Researcher: This site asks a binder to cover exposed hydrophobic side chains while accommodating a cluster of aspartates and a nearby arginine. The target is a bacterial polymerase beta nucleotidyltransferase domain-containing protein, or one domain of it, and the binder is a nanobody.

The target sequence is: MNGELKPEYRRRIIEILTANPKVERVVLFGSRARGEARPASDVDLALYGKDLTLADLARFQAELEETDIPQRIDLILADAIDNLSLRNQIETEGIEWFRRRREEAVP

The starting nanobody is: EVQLQASGGGLVQPGGSLRLSCAASGISVDAYRMSWYRQAPGKQREVVATIIRGNIPMYQDSVEGRFTISRDMAKNTVYLQMNSLKPEDTAVYFCNARLLSAGSKNYWGQGTQVTVSS

Here is the predicted structure of the unmutated complex.
């Protein structure tokens, strides 16, 4: 096994997180982003959104608990991180899973 | 058997400080997402601070800059240092340990009362 997360799990995680319109970006970091993951490795995700709260994260984690995804999923609020080294790591090694885009109505 | 023993509550004046402790047995605090929750009378329990692996703390907006969550691996204990306390911080505070996986594990300690009164 090369450590890649099943595409179905990724899609399902994104669906849960992005159902909340406060979520602007979702960025994978850690061992999976570096290509060092094992199949059982955690899924480390940084969530971006100026209005996201710790309560929102707690709700996301409760929803993820109800899924059959076997990996541990760790969520952090990217905007709340004071650690510049971690912030830079996410920015340099992170793999963007989602970025909210707005398309204006045609015509 | 997993036990989380929360302590350190008390009565303080506005502007005062308290340090809450959550001593864990049956789990390692570095393997779990460790959180402090609080519940004021007539209100829902709310998450106040969380610390995850890699010693990354996260805070509710109303306490950021005033509260500090930390852990001591040698004592298997999580702390909440609460400075510049305000009357709105009055609540019962609960320690929580959570590991999200298939068959998730979620443990709660007993509450410790914090009262901030002028």
């Amino acid at each position: 096994m090369n450590g890649e997360l099943k595409p179905e799990y990724r899609r399902r995680i994104i669906e849960i997180l992005t159902a909340n319109p406060k979520v602007e970006r979702v960025v994978l970091f850690g061992s999976r982003a570096r290509g060092e993951a094992r199949p059982a490795s955690d899924v480390d995700l940084a969530l971006y959104g100026k209005d996201l709260t710790l309560a929102d994260l707690a709700r996301f984690q409760a929803e993820l608990e109800e899924t059959d995804i076997p990996q541990r999923i760790d969520l952090i609020l990217a905007d709340a991180i004071d650690n510049l080294s971690l912030r830079n790591q996410i920015e340099t090694e992170g793999i963007e899973w989602f970025r909210r885009r707005r398309e204006e109505a045609v015509p | 058997e997993v036990q989380l023993q929360a302590s350190g509550g008390g009565l303080v004046q506005p502007g005062g400080s308290l340090r809450l402790s959550c001593a864990a047995s049956g789990i390692s605090v570095d393997a779990y997402r460790m959180s402090w929750y609080r519940q004021a009378p007539g209100k829902q329990r709310e998450v106040v601070a969380t610390i995850i692996r890699g010693n990354i703390p996260m805070y509710q907006d109303s306490v950021e800059g005033r509260f500090t969550i930390s852990r001591d691996m040698a004592k298997n204990t999580v702390y909440l240092q609460m400075n510049s306390l305000k009357p709105e911080d009055t609540a019962v505070y609960f320690c929580n340990a959570r590991l999200l996986s298939a068959g998730s594990k979620n443990y709660w300690g007993q509450g410790t009362q914090v009262t901030v009164s002028s």

Numbering is sequential along each chain, with no antibody scheme. How do the two meet?

Modeller: Every structure and outcome here is a computed prediction, not a measurement. The binder's CDR2 lies against target Leu54, Leu57, Ile76 and Leu86, and its Arg53 pairs with target Asp42, Asp44 and Asp74. CDR1 and CDR3 reach target Gln61, Glu65 and Arg72. Each nanobody mutant is made from, and compared with, the best design so far, called the baseline.

Researcher: In CDR1, Ser28 has no stable target contact, while Arg33 rests on and hydrogen-bonds to target Gln61. Is S28T with R33N predicted to weaken the interaction?

Modeller: Yes, the predicted interaction weakens, and no reliable pose emerges. Asparagine may be too short to reach Gln61, but the two substitutions cannot be judged separately.

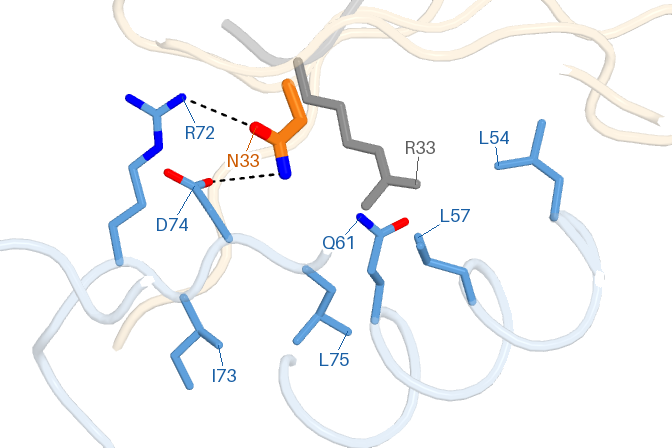
R33N, with the old side chain gray, the new one orange, and target residues including Gln61, Arg72 and Asp74 blue. Only one of the repeated predictions is pictured each time, with dashes for its possible hydrogen bonds; the text counts only contacts that most of the models share.

Researcher: R33S shortens the same arginine, and M58Y replaces a CDR2 methionine lying against target Leu54, Leu57 and Ile76. What does this pair do to predicted affinity?

Modeller: It sharply reduces predicted affinity, and the binder's placement becomes uncertain. A rigid tyrosine may fit that hydrophobic patch less well than flexible methionine, though R33S could also be responsible.

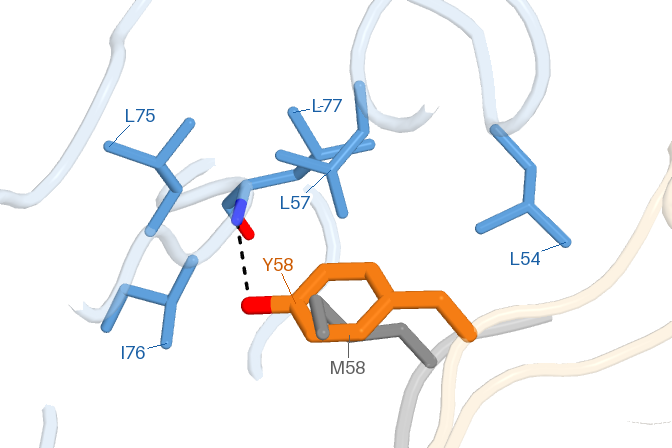
M58Y beside target Leu54, Leu57 and Ile76.

Researcher: Pro57 in CDR2 has no lasting contact with the target. Would the P57K mutant be expected to bind less well than the baseline?

Modeller: No, it is predicted to bind better, and it becomes the baseline. Lys57 finds no steady partner either, and binder Ile52 loses its packing against target Ile76, so the contacts do not explain the gain.

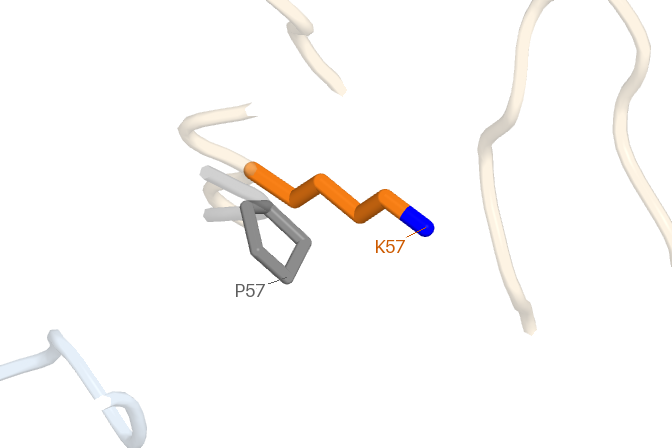
P57K, with no target residue near enough to draw.

Researcher: Ile52 in CDR2 now only grazes target Asp74, Leu75 and Ile76. How would I52T change modelled engagement?

Modeller: It greatly weakens modelled engagement, leaving no dependable pose. Threonine is smaller and more polar, which may unsettle the loop among its present neighbours. Such light contacts hardly explain so large a drop.

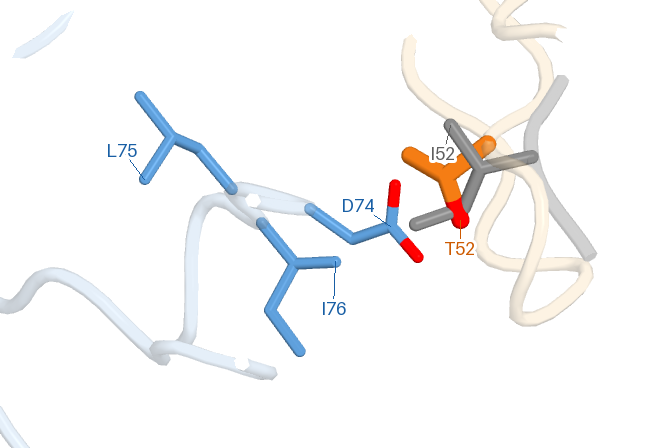
I52T laid onto the baseline pose, near target Asp74, Leu75 and Ile76.

Researcher: Tyr59 in CDR2 just brushes target Leu54. What is your best estimate of whether Y59E strengthens, weakens or preserves binding?

Modeller: It weakens binding severely, by this prediction, and the binder cannot be placed with confidence. The aromatic ring may support the nanobody's own structure in a way that a carboxylate cannot.

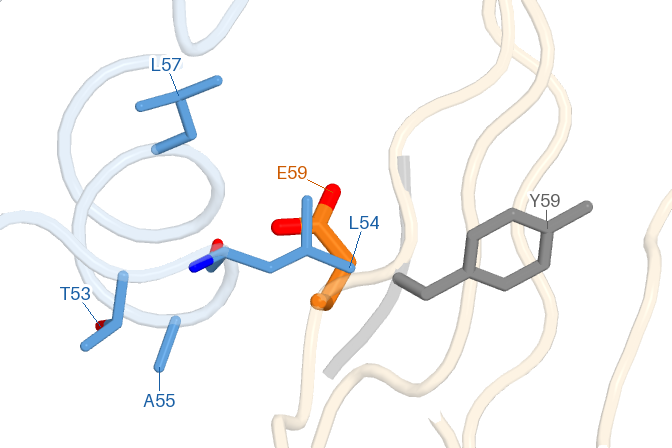
Y59E laid onto the baseline pose, near target Thr53, Leu54, Ala55 and Leu57.

Researcher: I52P returns to the binder isoleucine that skims target Asp74 through Ile76. Does it weaken the predicted interaction?

Modeller: Yes, the predicted interaction is far weaker, with no trustworthy pose. Proline restricts the backbone and removes its amide hydrogen, which could distort CDR2 where it faces the target strand.

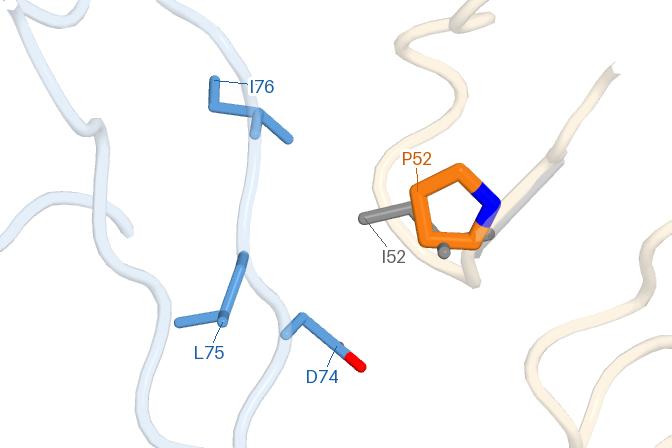
I52P laid onto the baseline pose, beside target Asp74, Leu75 and Ile76.

Researcher: Gly54 in CDR2 has no side chain and no consistent target contact. What does G54F do to computed affinity?

Modeller: It raises computed affinity and is carried forward. Phe54 settles against target Phe29, plausibly burying hydrophobic surface between the rings. Binder Ile52 also regains its packing with target Ile76, and binder Leu100 forms a backbone-to-backbone hydrogen bond with target Ile73.

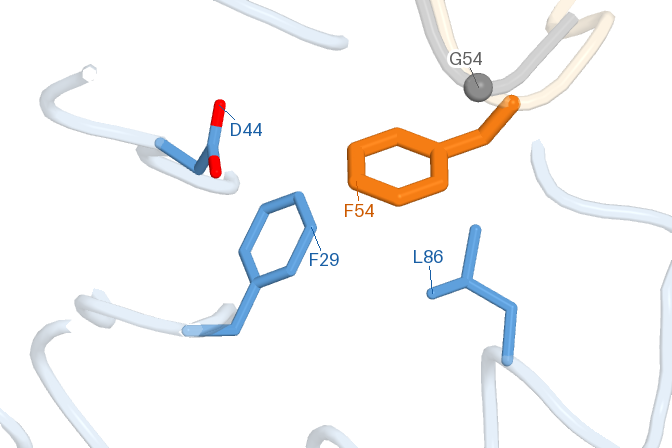
G54F near target Phe29, Asp44 and Leu86.

Researcher: Binder Arg53 forms salt bridges with the three target aspartates and leans on Asp42. Ala102 in CDR3 touches target Asp68 and shares a backbone hydrogen bond with target Ile69. Would R53K with A102G be expected to bind less well?

Modeller: No, predicted binding improves, and both join the baseline. Lys53 keeps the salt bridges and now rests against Asp74, while Gly102 makes backbone hydrogen bonds with target Ile69 and Pro70. Glycine's flexibility may help CDR3 follow that target loop, but neither substitution can take sole credit.

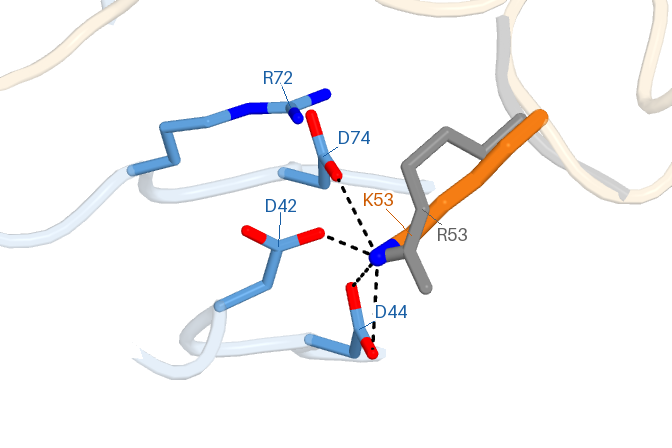
R53K among target Asp42, Asp44, Arg72 and Asp74.

Researcher: In CDR2, Thr50 sits against target Leu54, which Tyr59 only brushes. How would T50R with Y59D change predicted engagement?

Modeller: Predicted engagement becomes much weaker, and the pose is unresolved. Both put charge near a hydrophobic leucine, a likely cost, and an acid at position 59 again accompanies a large loss.

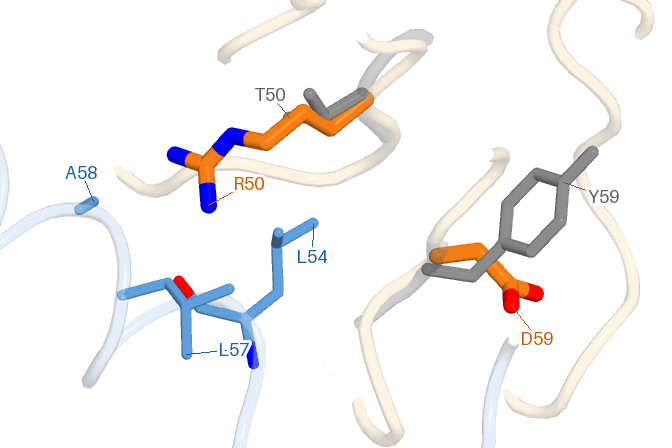
T50R and Y59D laid onto the baseline pose, near target Leu54, Leu57 and Ala58.

Researcher: In CDR3, Ser101 lies against target Arg72, and Gly103 has no regular partner. Do you estimate that S101G with G103D strengthens, weakens or preserves binding?

Modeller: It preserves predicted binding, so the baseline stays. Gly101 only skims target Ile69 through Arg72, Asp103 makes no stable contact, and binder Ser104 loses its packing with target Glu65. Those serine contacts seem to contribute little.

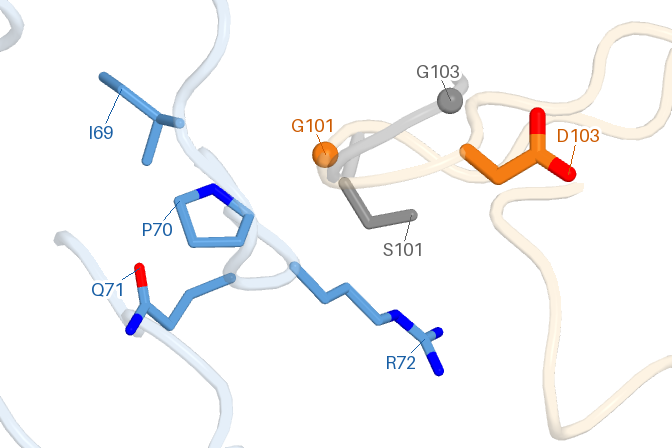
S101G and G103D with target Ile69, Pro70, Gln71 and Arg72.

Researcher: Binder Arg33 now touches target Gln61 and hydrogen-bonds to the backbone of target Leu75. Binder Ile52 meets target Ile76, and binder Tyr59 grazes target Leu54. Do R33A, I52L and Y59F together weaken the modelled interaction?

Modeller: Yes, the modelled interaction weakens. Ala33 has no steady contact, while Leu52 and Phe59 keep their predecessors' partners. Binder Met58 gains packing with target Leu57, and binder Arg98 with target Gln61. Losing all polar character at position 33 may outweigh those gains, though that substitution is not isolated.

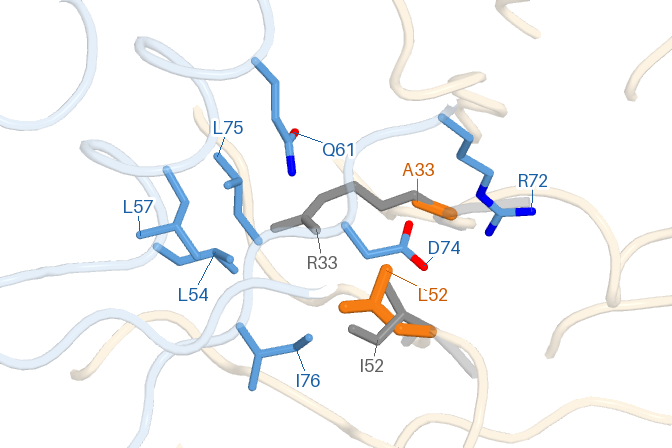
R33A and I52L near target Gln61, Leu75 and Ile76.

Researcher: Arg98 in CDR3 forms a salt bridge with Glu65 on a target helix. What does R98L do to predicted affinity?

Modeller: It leaves predicted affinity about the same, and the baseline is unchanged. Leu98 lightly touches target Gln61 and Glu65. Binder Leu100 shifts its packing from Gln61 to target Arg72, and binder Ala31 loses its backbone hydrogen bond to Arg72. The salt bridge appears dispensable, perhaps because water competes for those charges.

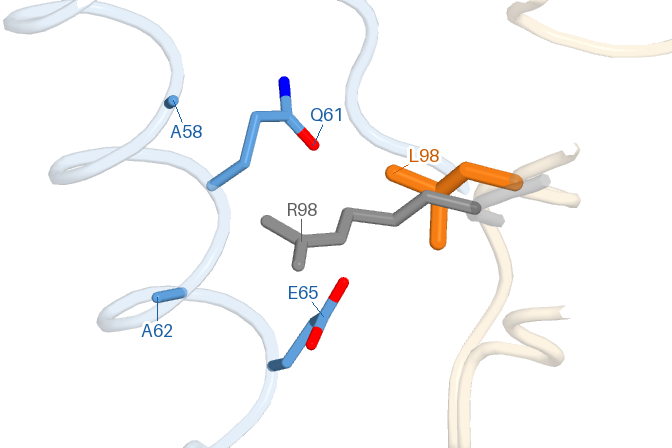
R98L beside target Ala58, Gln61, Ala62 and Glu65.

Researcher: Ile56 in CDR2 nestles against target Ile76 and Leu86. Would the I56V mutant be predicted to bind less well?

Modeller: No, it is predicted to bind about as well, and the baseline stands. Val56 keeps Ile76 but loses Leu86, suggesting that a smaller branched hydrophobic residue suffices.

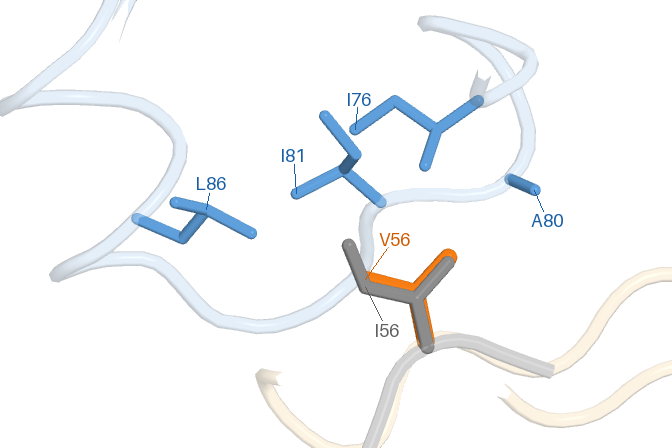
I56V near target Ile76, Ala80, Ile81 and Leu86.

Researcher: Binder Arg33 still contacts target Gln61 and Leu75, binder Ile52 meets target Ile76, and binder Ile56 meets target Ile76 and Leu86. How would R33T, I52T and I56V together change computed engagement?

Modeller: They strengthen computed engagement, and all three are kept. Thr33 grazes target Arg72 and Asp74, Thr52 holds Ile76, and Val56 reaches target Ala80 and Ile81 as well as Ile76. Binder Phe54, Met58 and Arg98 gain packing with target Asp44, Leu57 and Gln61, respectively.

Smaller side chains may together let the binder seat more closely. I52T alone fares very badly on an earlier baseline, and I56V alone is neutral, so the surrounding residues seem to matter.

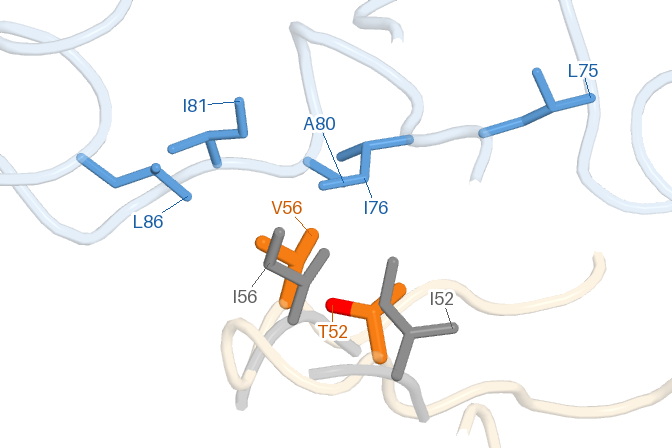
I56V and I52T with target Ile76, Ala80, Ile81 and Leu86.

Researcher: Leu99 in CDR3 makes only glancing contact with target Arg72. By your estimate, does L99D strengthen, weaken or preserve binding?

Modeller: It preserves binding, by this prediction, and is not adopted. Asp99 forms a salt bridge with Arg72, but the cost of stripping water from both charges may cancel the benefit.

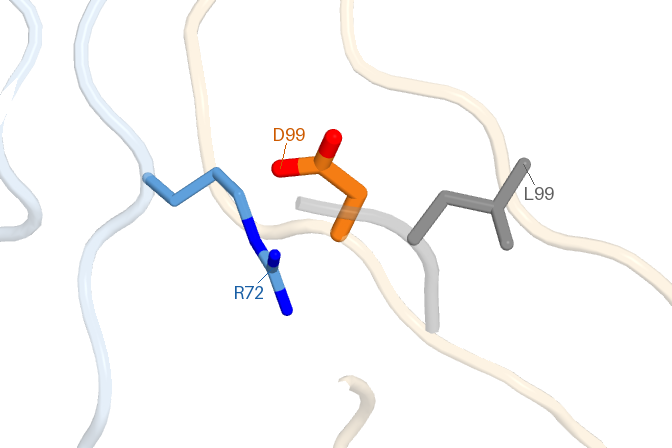
L99D beside target Arg72.

Researcher: Binder Thr50 rests on target Leu54, while binder Leu99 and Gly103 brush target Arg72 and Glu65, respectively. Do T50F, L99Q and G103I together weaken the predicted interaction?

Modeller: Yes, it is predicted to weaken. Phe50 spreads over target Leu54, Leu57, Ala58 and Gln61, Gln99 lies against Arg72, and Ile103 has no stable partner. Binder Lys53 gains packing with target Asp74, but binder Met58 loses its hold on Leu54. The large ring may crowd Met58, or replacing glycine may strain CDR3.

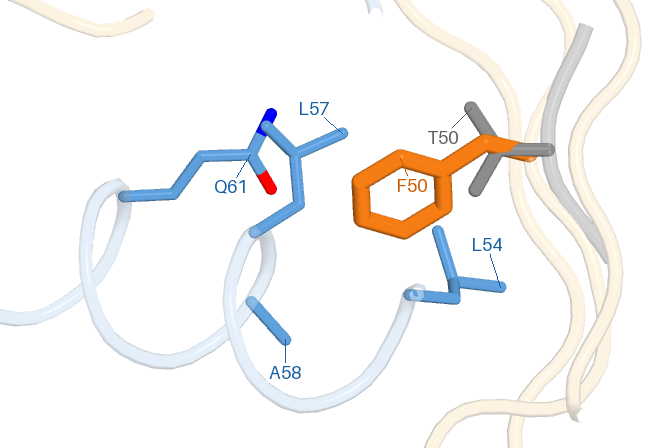
T50F against target Leu54, Leu57, Ala58 and Gln61.

Researcher: On the present baseline, binder Arg98 touches target Gln61, pairs with target Glu65 and makes a backbone hydrogen bond to target Arg72. What does R98L do to predicted affinity here?

Modeller: It raises predicted affinity and is kept. Leu98 packs against Gln61 and Arg72, although binder Lys53 now lies near the like charge of Arg72. The same substitution is neutral before R33T, I52T and I56V enter the baseline, so those may create a setting where leucine fits snugly.

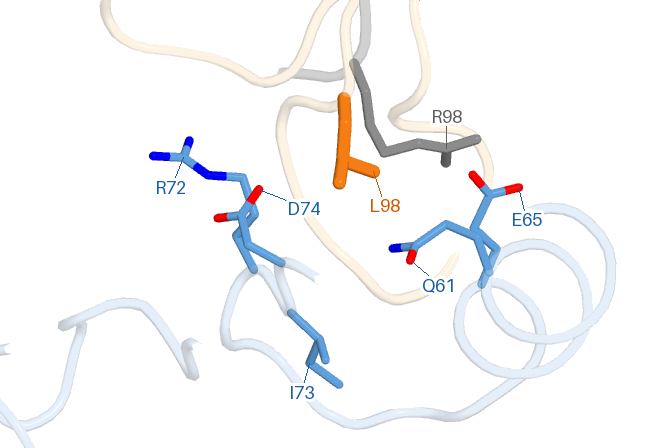
R98L among target Gln61, Glu65 and Arg72.

Researcher: Which design comes out best overall?

Modeller: That last mutant, carrying R33T, I52T, R53K, G54F, I56V, P57K, R98L and A102G. It is predicted to bind far better than the starting nanobody, and its interface is modelled with confidence.

Its sequence is: EVQLQASGGGLVQPGGSLRLSCAASGISVDAYTMSWYRQAPGKQREVVATITKFNVKMYQDSVEGRFTISRDMAKNTVYLQMNSLKPEDTAVYFCNALLLSGGSKNYWGQGTQVTVSS

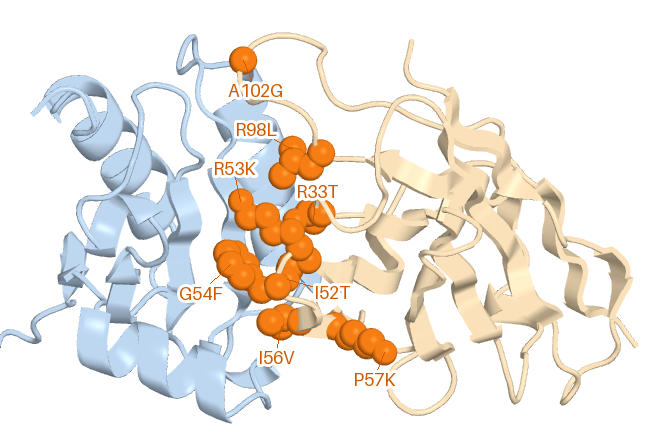
The final complex, with the target pale blue, the binder pale orange, and side chains that differ from the start as orange spheres.

Researcher: What does this target want from a binder?

Modeller: The predictions favor a largely hydrophobic CDR2 face with a positive charge at position 53, where lysine meets target Asp42, Asp44 and Asp74. An aromatic ring at binder position 54 covers target Phe29, Asp44, Ile76 and Leu86. A branched hydrophobic residue at binder position 56 suits target Ile76, Ala80 and Ile81, and flexible binder Met58 spans target Leu54, Leu57, Ile76 and Leu77. Binder Val47 and Thr50 add compact packing against Leu54.

They also favor threonines at binder positions 33 and 52, in combination with Val56. In the final model, Thr33 hydrogen-bonds to target Asp74 and Thr52 rests on target Ile76. In that setting, binder Leu98 suits target Gln61 and Arg72. Binder Tyr32 and the backbones of binder Ala31 and Leu99 also hold that arginine.

The predictions argue against proline at binder position 52, acids at 59 and, less certainly because other substitutions accompany them, bulky residues at 50 or tyrosine at 58. A salt bridge added from position 99 brings no predicted gain, and choices at 33, 52 and 98 are best judged together with their neighbours.